Substitutions in a minibinder against a Bacteroidota S4 domain protein

A phenylalanine sits on a helix of the target, with acidic residues on one side and a run of methionine, alanine and leucine on the other. The target is an RNA-binding S4 domain-containing protein from Bacteroidota, possibly just one domain of it, and the binder has 70 residues. Every structure and outcome here is a computed view of the interface, not something measured at the bench.

Target sequence: MRIDKYLWCVRLFKTRSLASNEVKNERVLIDDEPVKASRELKPGDEFTVKYHGYSRSFKVLDIPKSRVGAKLVPDLLEETTPADEIDKQEFLRMARSLQRDRGTGRPTKRERRDLDRLRGES

Starting binder: MSEESSSSSSGTRERIKEYAKLFQEIIFGKEGEDLSDEQEEEVMAFLSRFSDEKLNELLEILIEIKEEEQ

Here is the predicted structure of the unmutated complex.
Amino acid sequence: MRIDKYLWCVRLFKTRSLASNEVKNERVLIDDEPVKASRELKPGDEFTVKYHGYSRSFKVLDIPKSRVGAKLVPDLLEETTPADEIDKQEFLRMARSLQRDRGTGRPTKRERRDLDRLRGES
Amino acid sequence: MSEESSSSSSGTRERIKEYAKLFQEIIFGKEGEDLSDEQEEEVMAFLSRFSDEKLNELLEILIEIKEEEQ
């Protein structure tokens, strides 16, 4: 099965177009090298998906015939993400959790004032 | 080490507090709001999981991400 289809089948990406685009943007690696979307996967193959500031690594356990429900994904895909990358993911999750009441991008004075109003009302 | 950790906890706490301050500055900027006492404790407990070398690495990644968001 092509890797772009596999990524969609195992629910790593919401749509096939998203999966294909991520592969084309060199965000999917085998042996630390970007792969072509047409790369065929087989059981035992390992790949890495790059995210913003961290990566996730996986091992192919089996090849499905089509996109599966979430409950079946553990039978097809094993996450093998190194502890170092898990640390990055957890660290960034903590940072984003603290920014919850802030807008996107850099912190703004508007969000500061909103927080101050809320603290003043408690 | 647990006995050292009583003594080291005092020194380690001060170092973790410096990392927590930098963590907050990166997230909120110079005009960022201070965390509540509860949030600060949560951050310090989380950061205490990592060595100084790991914290330096993780903070550099966070800085790079924040710079890209500009």

That phenylalanine is the target's Phe91. The binder meets it with Phe23 from helix 1, Phe46 and Leu47 from helix 2, and Leu58, Leu59 and Leu62 from helix 3. Each round alters the baseline, the best design so far, which is initially the starting binder. Substituted residues are always the binder's, and the partners they contact are the target's.

Round 1. The variant with glutamate in place of Gly32, leucine in place of Gln39 and isoleucine in place of Glu42 is predicted to bind about as well as the baseline. On helix 2, Leu39 rests against the target's Leu98, which the glutamine only grazes. Ile42 still just brushes Met94, and loop residue 32 loses its faint touch on Arg102. Extra hydrophobic surface at this rim seems to add little, and the baseline stands.

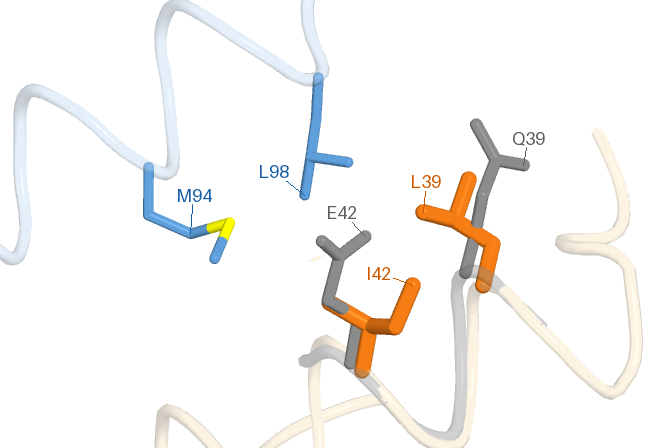
Leucine in place of Gln39 and isoleucine in place of Glu42, with old side chains in gray, new ones in orange and the target's Met94 and Leu98 in blue. Here and below, any dashes link polar atoms that lie close in one sampled model; the text follows the consensus of the predictions, so the two can differ.

Round 2. When arginine in place of Gln39, arginine in place of Glu57 and threonine in place of Glu69 are modeled, the complex is essentially unaffected. The binder shifts, and Arg39 lies along Leu98, hydrogen bonds to Ser97 and pairs with Asp101. On helix 3, Arg57 turns a like-charge approach to Asp84 into a salt bridge, while Thr69 grazes His52. Exposed ion pairs compete with water, which may explain why the baseline holds.

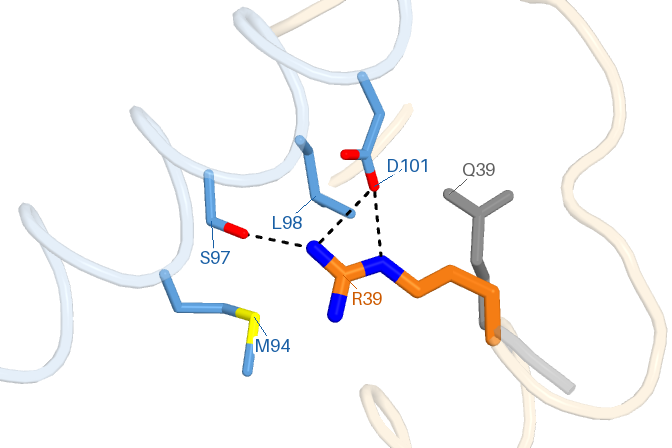
Arginine in place of Gln39, with the target's Met94, Ser97, Leu98 and Asp101.

Round 3. Introducing glutamine in place of Gly32 and aspartate in place of Glu42 is predicted to leave binding intact. Gln32 loses the slight contact with Arg102, and Asp42 skims Met94 as the glutamate does. Both positions look peripheral, and neither substitution is kept.

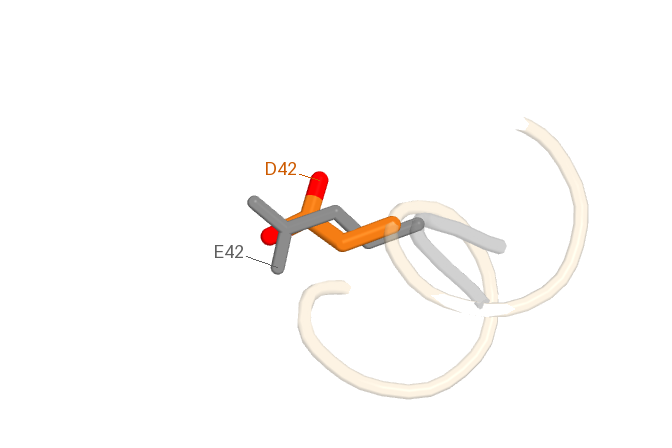
Aspartate in place of Glu42, with no target residue near enough to appear.

Round 4. The variant with glutamine in place of Phe46 and valine in place of Leu58 is a weaker predicted binder than the baseline. The Phe46 ring covers Glu90, Phe91 and Met94, whereas glutamine reaches only Met94. Val58 keeps Lys88 and Phe91, but the binder's Leu59 slips off Phe91 and its Ile65 off Leu92. Thinner hydrophobic cover around Phe91 is a likely cause, and the pair is dropped.

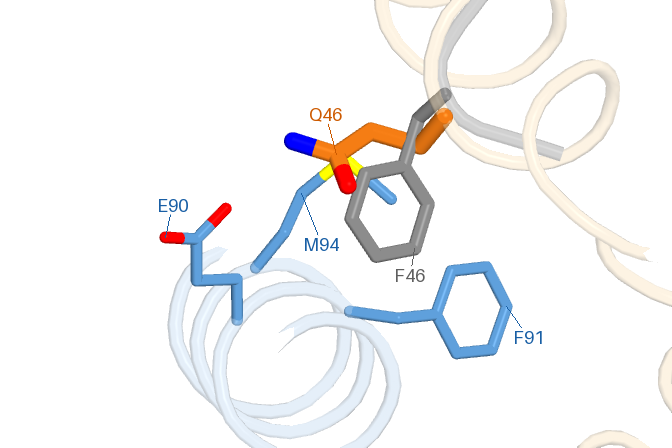
Glutamine in place of Phe46, with the target's Glu90, Phe91 and Met94.

Round 5. When aspartate in place of Glu42, asparagine in place of Leu47 and methionine in place of Leu62 are modeled, the complex is destabilized. The binder cannot be placed reliably, so the new contacts are unknown. In the baseline both leucines touch Phe91, and Leu62 also meets Ala95. Since Asp42 is tolerated in round 3, suspicion falls on the lost leucines, particularly the one traded for a polar amide. The variant is discarded.

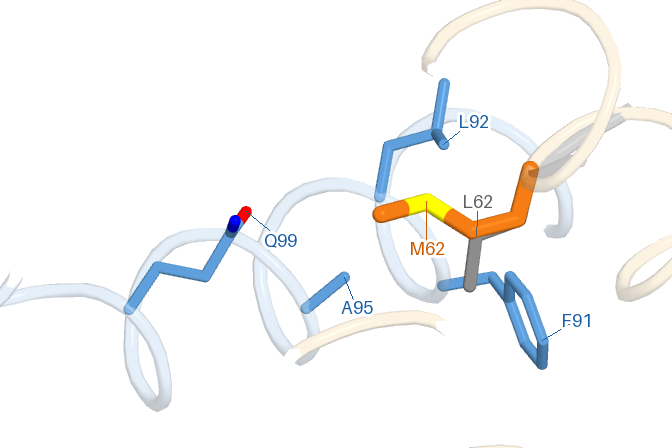
Methionine in place of Leu62, overlaid on the baseline complex near the target's Phe91, Leu92, Ala95 and Gln99.

Round 6. Introducing glutamine in place of Phe28, tyrosine in place of Phe46 and tyrosine in place of Gln70 is predicted to lower binding. Phe28, on helix 1, lies against Leu98 and Arg102, which glutamine hardly reaches. Tyr46 gives up Glu90 but keeps Phe91 and Met94, adding a hydrogen bond to the Phe91 backbone. The terminal Tyr70 finds Arg106 and Pro107. Losing the ring at 28 may outweigh these additions, and the baseline stays.

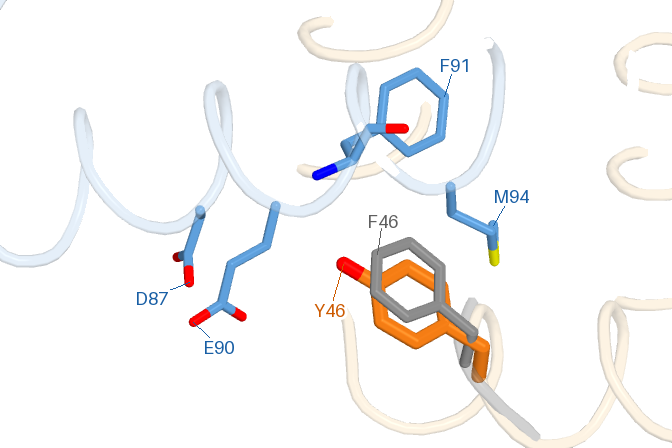
Tyrosine in place of Phe46, with the target's Asp87, Glu90, Phe91 and Met94.

Round 7. The variant with tryptophan in place of Gly32, arginine in place of Phe50 and threonine in place of Ile61 is predicted to bind far more weakly than the baseline. No dependable binding mode emerges. The baseline sets Phe50, in the loop before helix 3, against Asp87, and Ile61 against Gly53 and Lys88. Removing a ring and shrinking its helix 3 neighbor could loosen this side, though the bulky Trp32 may contribute. All are dropped.

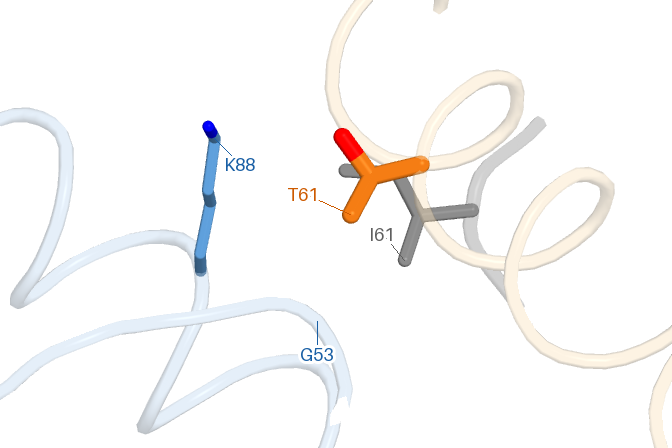
Threonine in place of Ile61, with the target's Gly53 and Lys88.

Round 8. When glycine in place of Glu31 and proline in place of Glu33 are modeled, the complex is about as stable as before. Position 31 has no lasting partner either way, and Pro33 skims Arg102 much as the glutamate does. The binder moves, letting its Gln39 hydrogen bond to Arg102. This loop appears forgiving, and the baseline is unchanged.

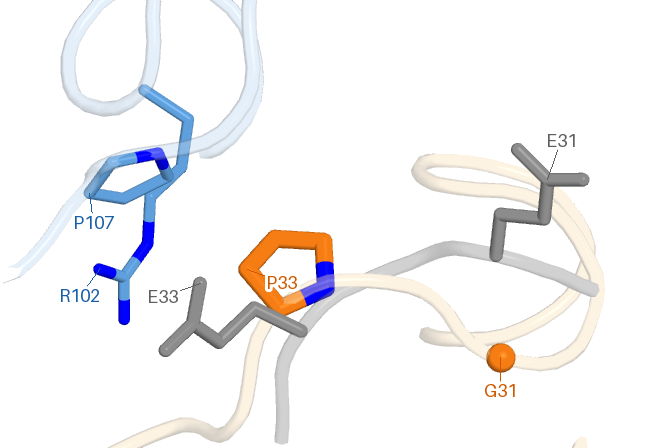
Proline in place of Glu33 and glycine in place of Glu31, with the target's Arg102 and Pro107.

Round 9. Introducing alanine in place of Leu47, arginine in place of Glu57 and lysine in place of Gln70 is expected to lower binding. Alanine falls short of Phe91, and the binder's Leu59 loses that ring too. Arg57 forms no salt bridge this time, and Lys70 has no stable partner. As in round 5, losing Leu47 accompanies a decline, suggesting that Phe91 needs its bulk. The baseline remains.

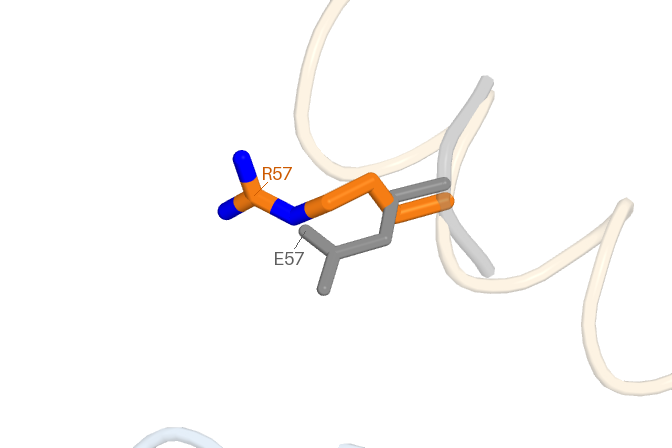
Arginine in place of Glu57, with no target residue within drawing range.

Round 10. The variant with tyrosine in place of Phe23, alanine in place of Glu31 and isoleucine in place of Leu58 is a far weaker predicted binder than the baseline. Its position on the target is uncertain. In the baseline Phe23 spans Phe91, Met94, Ala95 and Leu98, Leu58 meets Lys88 and Phe91, and Glu31 is free. Either an added hydroxyl or a side chain branched close to the backbone could disturb this close fit. The round cannot separate them, and nothing is kept.

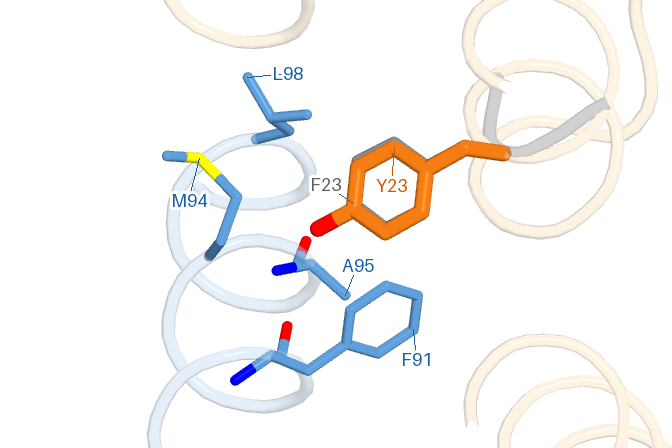
Tyrosine in place of Phe23, overlaid on the baseline complex with the target's Phe91, Met94, Ala95 and Leu98.

Round 11. When leucine in place of Ile27 and valine in place of Ile65 are modeled, the complex is largely unaffected. On helix 1, Leu27 keeps Ala95 and Gln99, adds Leu98 and makes a backbone hydrogen bond with Gly105. On helix 3, Val65 retains His52 and Leu92. The binder's Phe23 loses Met94 and its Leu62 loses Ala95, so gains and losses may cancel. The baseline carries on.

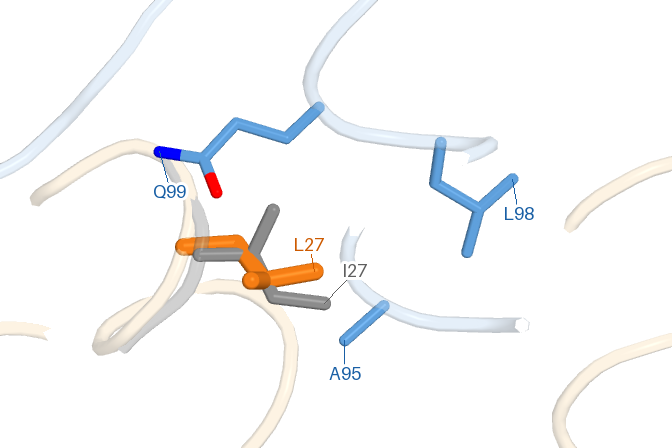
Leucine in place of Ile27, with the target's Ala95, Leu98 and Gln99.

Round 12. Introducing tryptophan in place of Phe50 and arginine in place of Glu67 is predicted to raise binding. Where phenylalanine only leans on Asp87, Trp50 also hydrogen bonds to it and reaches Phe91. An indole offers both a donor and a broad face, which suits an acid beside an aromatic ring. Arg67, on helix 3, sits near the like-charged Arg112, while the binder's Glu60 gains a salt bridge there. Tryptophan is the likelier contributor, though it is not tested alone. Both substitutions enter the baseline.

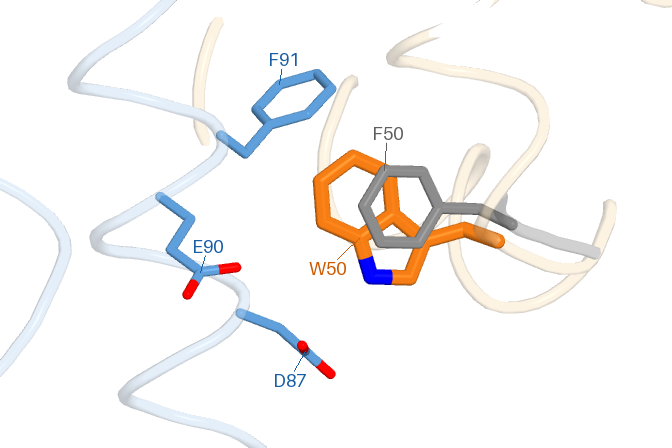
Tryptophan in place of Phe50, with the target's Asp87, Glu90 and Phe91.

Round 13. The variant with histidine in place of Glu3, leucine in place of Ile27 and tryptophan in place of Glu42 is much like the baseline in predicted binding. His3 stays clear of the target, Leu27 keeps the isoleucine's partners, and Trp42 gains Met94 and Leu98. The binder also repositions, and helix 1 loses contacts that the current baseline makes with the target's Asp114 and Leu118. This may be an even trade, and it is not adopted.

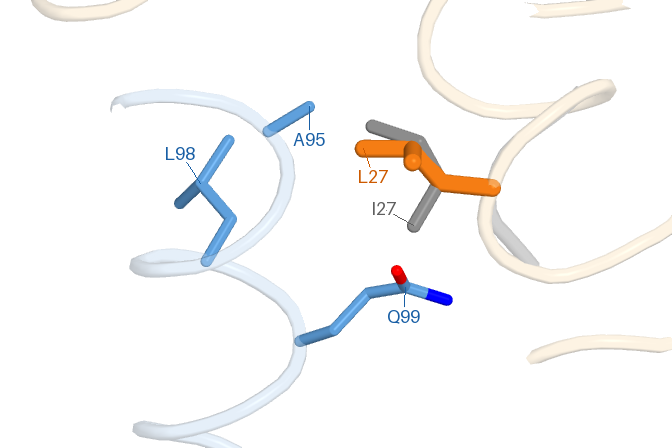
Leucine in place of Ile27, with the target's Ala95, Leu98 and Gln99.

Round 14. When aspartate in place of Glu33 and lysine in place of Leu59 are modeled, the complex is severely destabilized. No trustworthy arrangement is found. Glu33 only brushes Arg102 and tolerates proline in round 8, whereas Leu59 touches Phe91 and Leu115. A charge in that hydrophobic spot is the probable cause, and the variant is set aside.

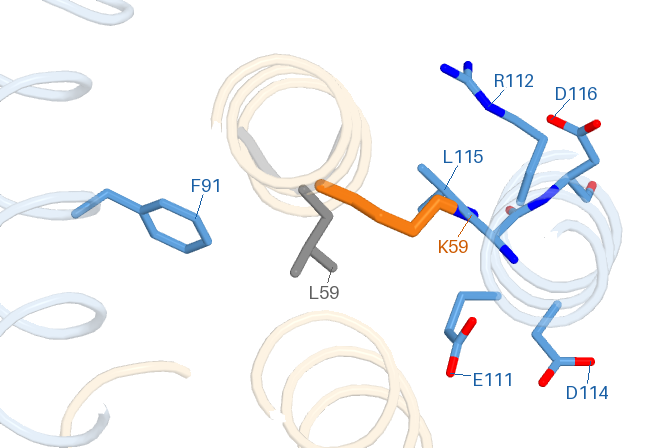
Lysine in place of Leu59, overlaid on the baseline complex near the target's Phe91, Arg112, Asp114 and Leu115.

Round 15. Introducing asparagine in place of Gly29 and histidine in place of Leu62 is predicted to lower binding sharply. The resulting placement is too uncertain to read. Leu62 nestles against Phe91, Leu92 and Ala95, a nonpolar patch probably ill suited to an imidazole. Gly29 only grazes Gly105, but its loop may depend on glycine's flexibility. The baseline keeps both original residues.

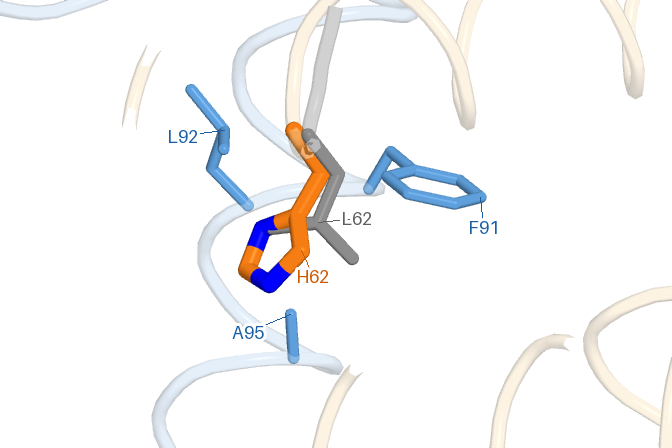
Histidine in place of Leu62, with the target's Phe91, Leu92 and Ala95.

Round 16. The variant with tryptophan in place of Leu58 and serine in place of Lys66 is predicted to be a much weaker binder than the baseline. Trp58 keeps Lys88 and Phe91 and adds Asp87, but helix 1 loses contacts with Met94, Asp114 and Leu118. On helix 3, Ser66 gives up the lysine's hydrogen bond to Gln99 and its contact with Pro107. Together with rounds 4 and 10, this hints that position 58 prefers leucine's shape, and the pair is dropped.

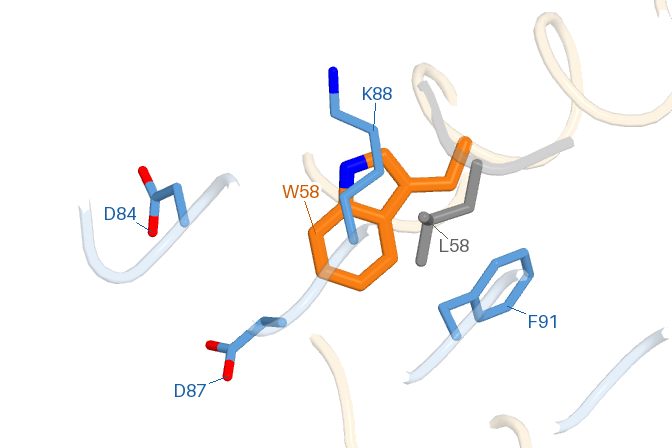
Tryptophan in place of Leu58, with the target's Asp84, Asp87, Lys88 and Phe91.

Round 17. When phenylalanine in place of Glu18 and tyrosine in place of Lys54 are modeled, the complex is greatly destabilized. The binder has no well-defined position. In the baseline Glu18, on helix 1, touches Leu118, while Lys54, on helix 3, forms salt bridges with Asp84 and Asp87. Tyrosine cannot balance those acids, which plausibly explains the decline, although Phe18 may share in it. Neither is retained.

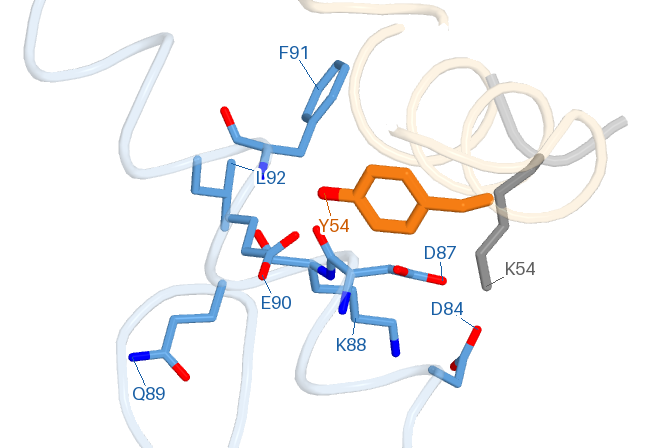
Tyrosine in place of Lys54, overlaid on the baseline complex near the target's Asp84, Asp87, Lys88 and Phe91.

Round 18. Introducing leucine in place of Glu18 and valine in place of Ile65 is predicted to raise binding. Leu18 lets go of Leu118, and Val65 keeps Leu92 but loses His52. The binder shifts, with its Tyr19 and Leu22 also leaving the target's Leu118, Asp114 and Leu115. These losses do not explain the improvement. Both substitutions join the baseline.

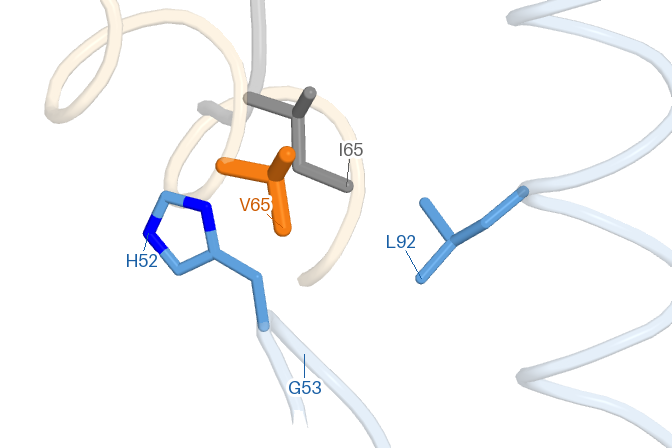
Valine in place of Ile65, with the target's His52, Gly53 and Leu92.

Round 19. The variant with tyrosine in place of Phe23, arginine in place of Glu25 and histidine in place of Ile61 is a stronger predicted binder than the baseline. Tyr23 keeps the phenylalanine's partners and adds hydrogen bonds to the backbone of Phe91 and Ala95. His61 gives up Leu92, stays against Gly53 and Lys88, and hydrogen bonds to the Gly53 backbone. Position 25, on helix 1, has no lasting partner before or after. Rings that keep hydrophobic contact while satisfying backbone groups may account for the gain. Tyr23 also appears in round 10, so that decline may reflect its companions or the earlier baseline. All three substitutions are carried forward.

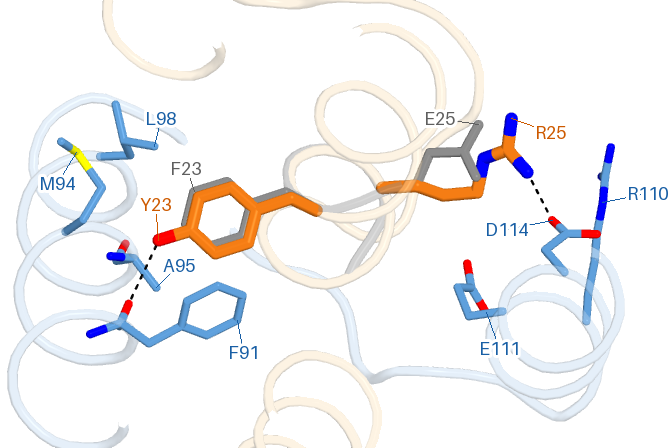
Tyrosine in place of Phe23 and arginine in place of Glu25, with target residues including Phe91, Met94, Ala95, Leu98 and Arg110.

The round 19 design is the best overall, with a confidently modeled interface and far better predicted binding than the start. It carries Leu18, Tyr23, Arg25, Trp50, His61, Val65 and Arg67.

Final binder: MSEESSSSSSGTRERIKLYAKLYQRIIFGKEGEDLSDEQEEEVMAFLSRWSDEKLNELLEHLIEVKREEQ

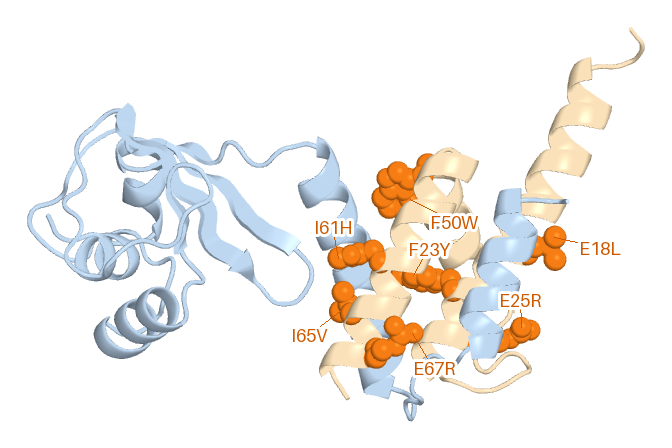
The final complex, with the target in pale blue, the binder in pale orange and side chains that differ from the start as orange spheres.

The predictions favor a binder that encloses the target's Phe91, using aromatic rings at binder positions 23, 46 and 50 and leucines at 47, 58, 59 and 62. Aliphatic residues at 27 and 65 and phenylalanine at 28 extend that cover along the target's Leu92, Ala95 and Leu98. The target's Asp84 and Asp87 appear to want lysine at binder position 54. The best design also has rings that can hydrogen bond: Trp50 to the target's Asp87, and Tyr23 and His61 to its backbone. Because substitutions always come in groups, each of these preferences is an inference.

The predictions disfavor shrinking, reshaping or adding charge to the leucines around Phe91, replacing the rings at 28, 46 or 50 with flexible polar side chains, and removing the charge at 54. Extra rim contacts from binder positions 39, 42 and 57 bring no clear predicted benefit.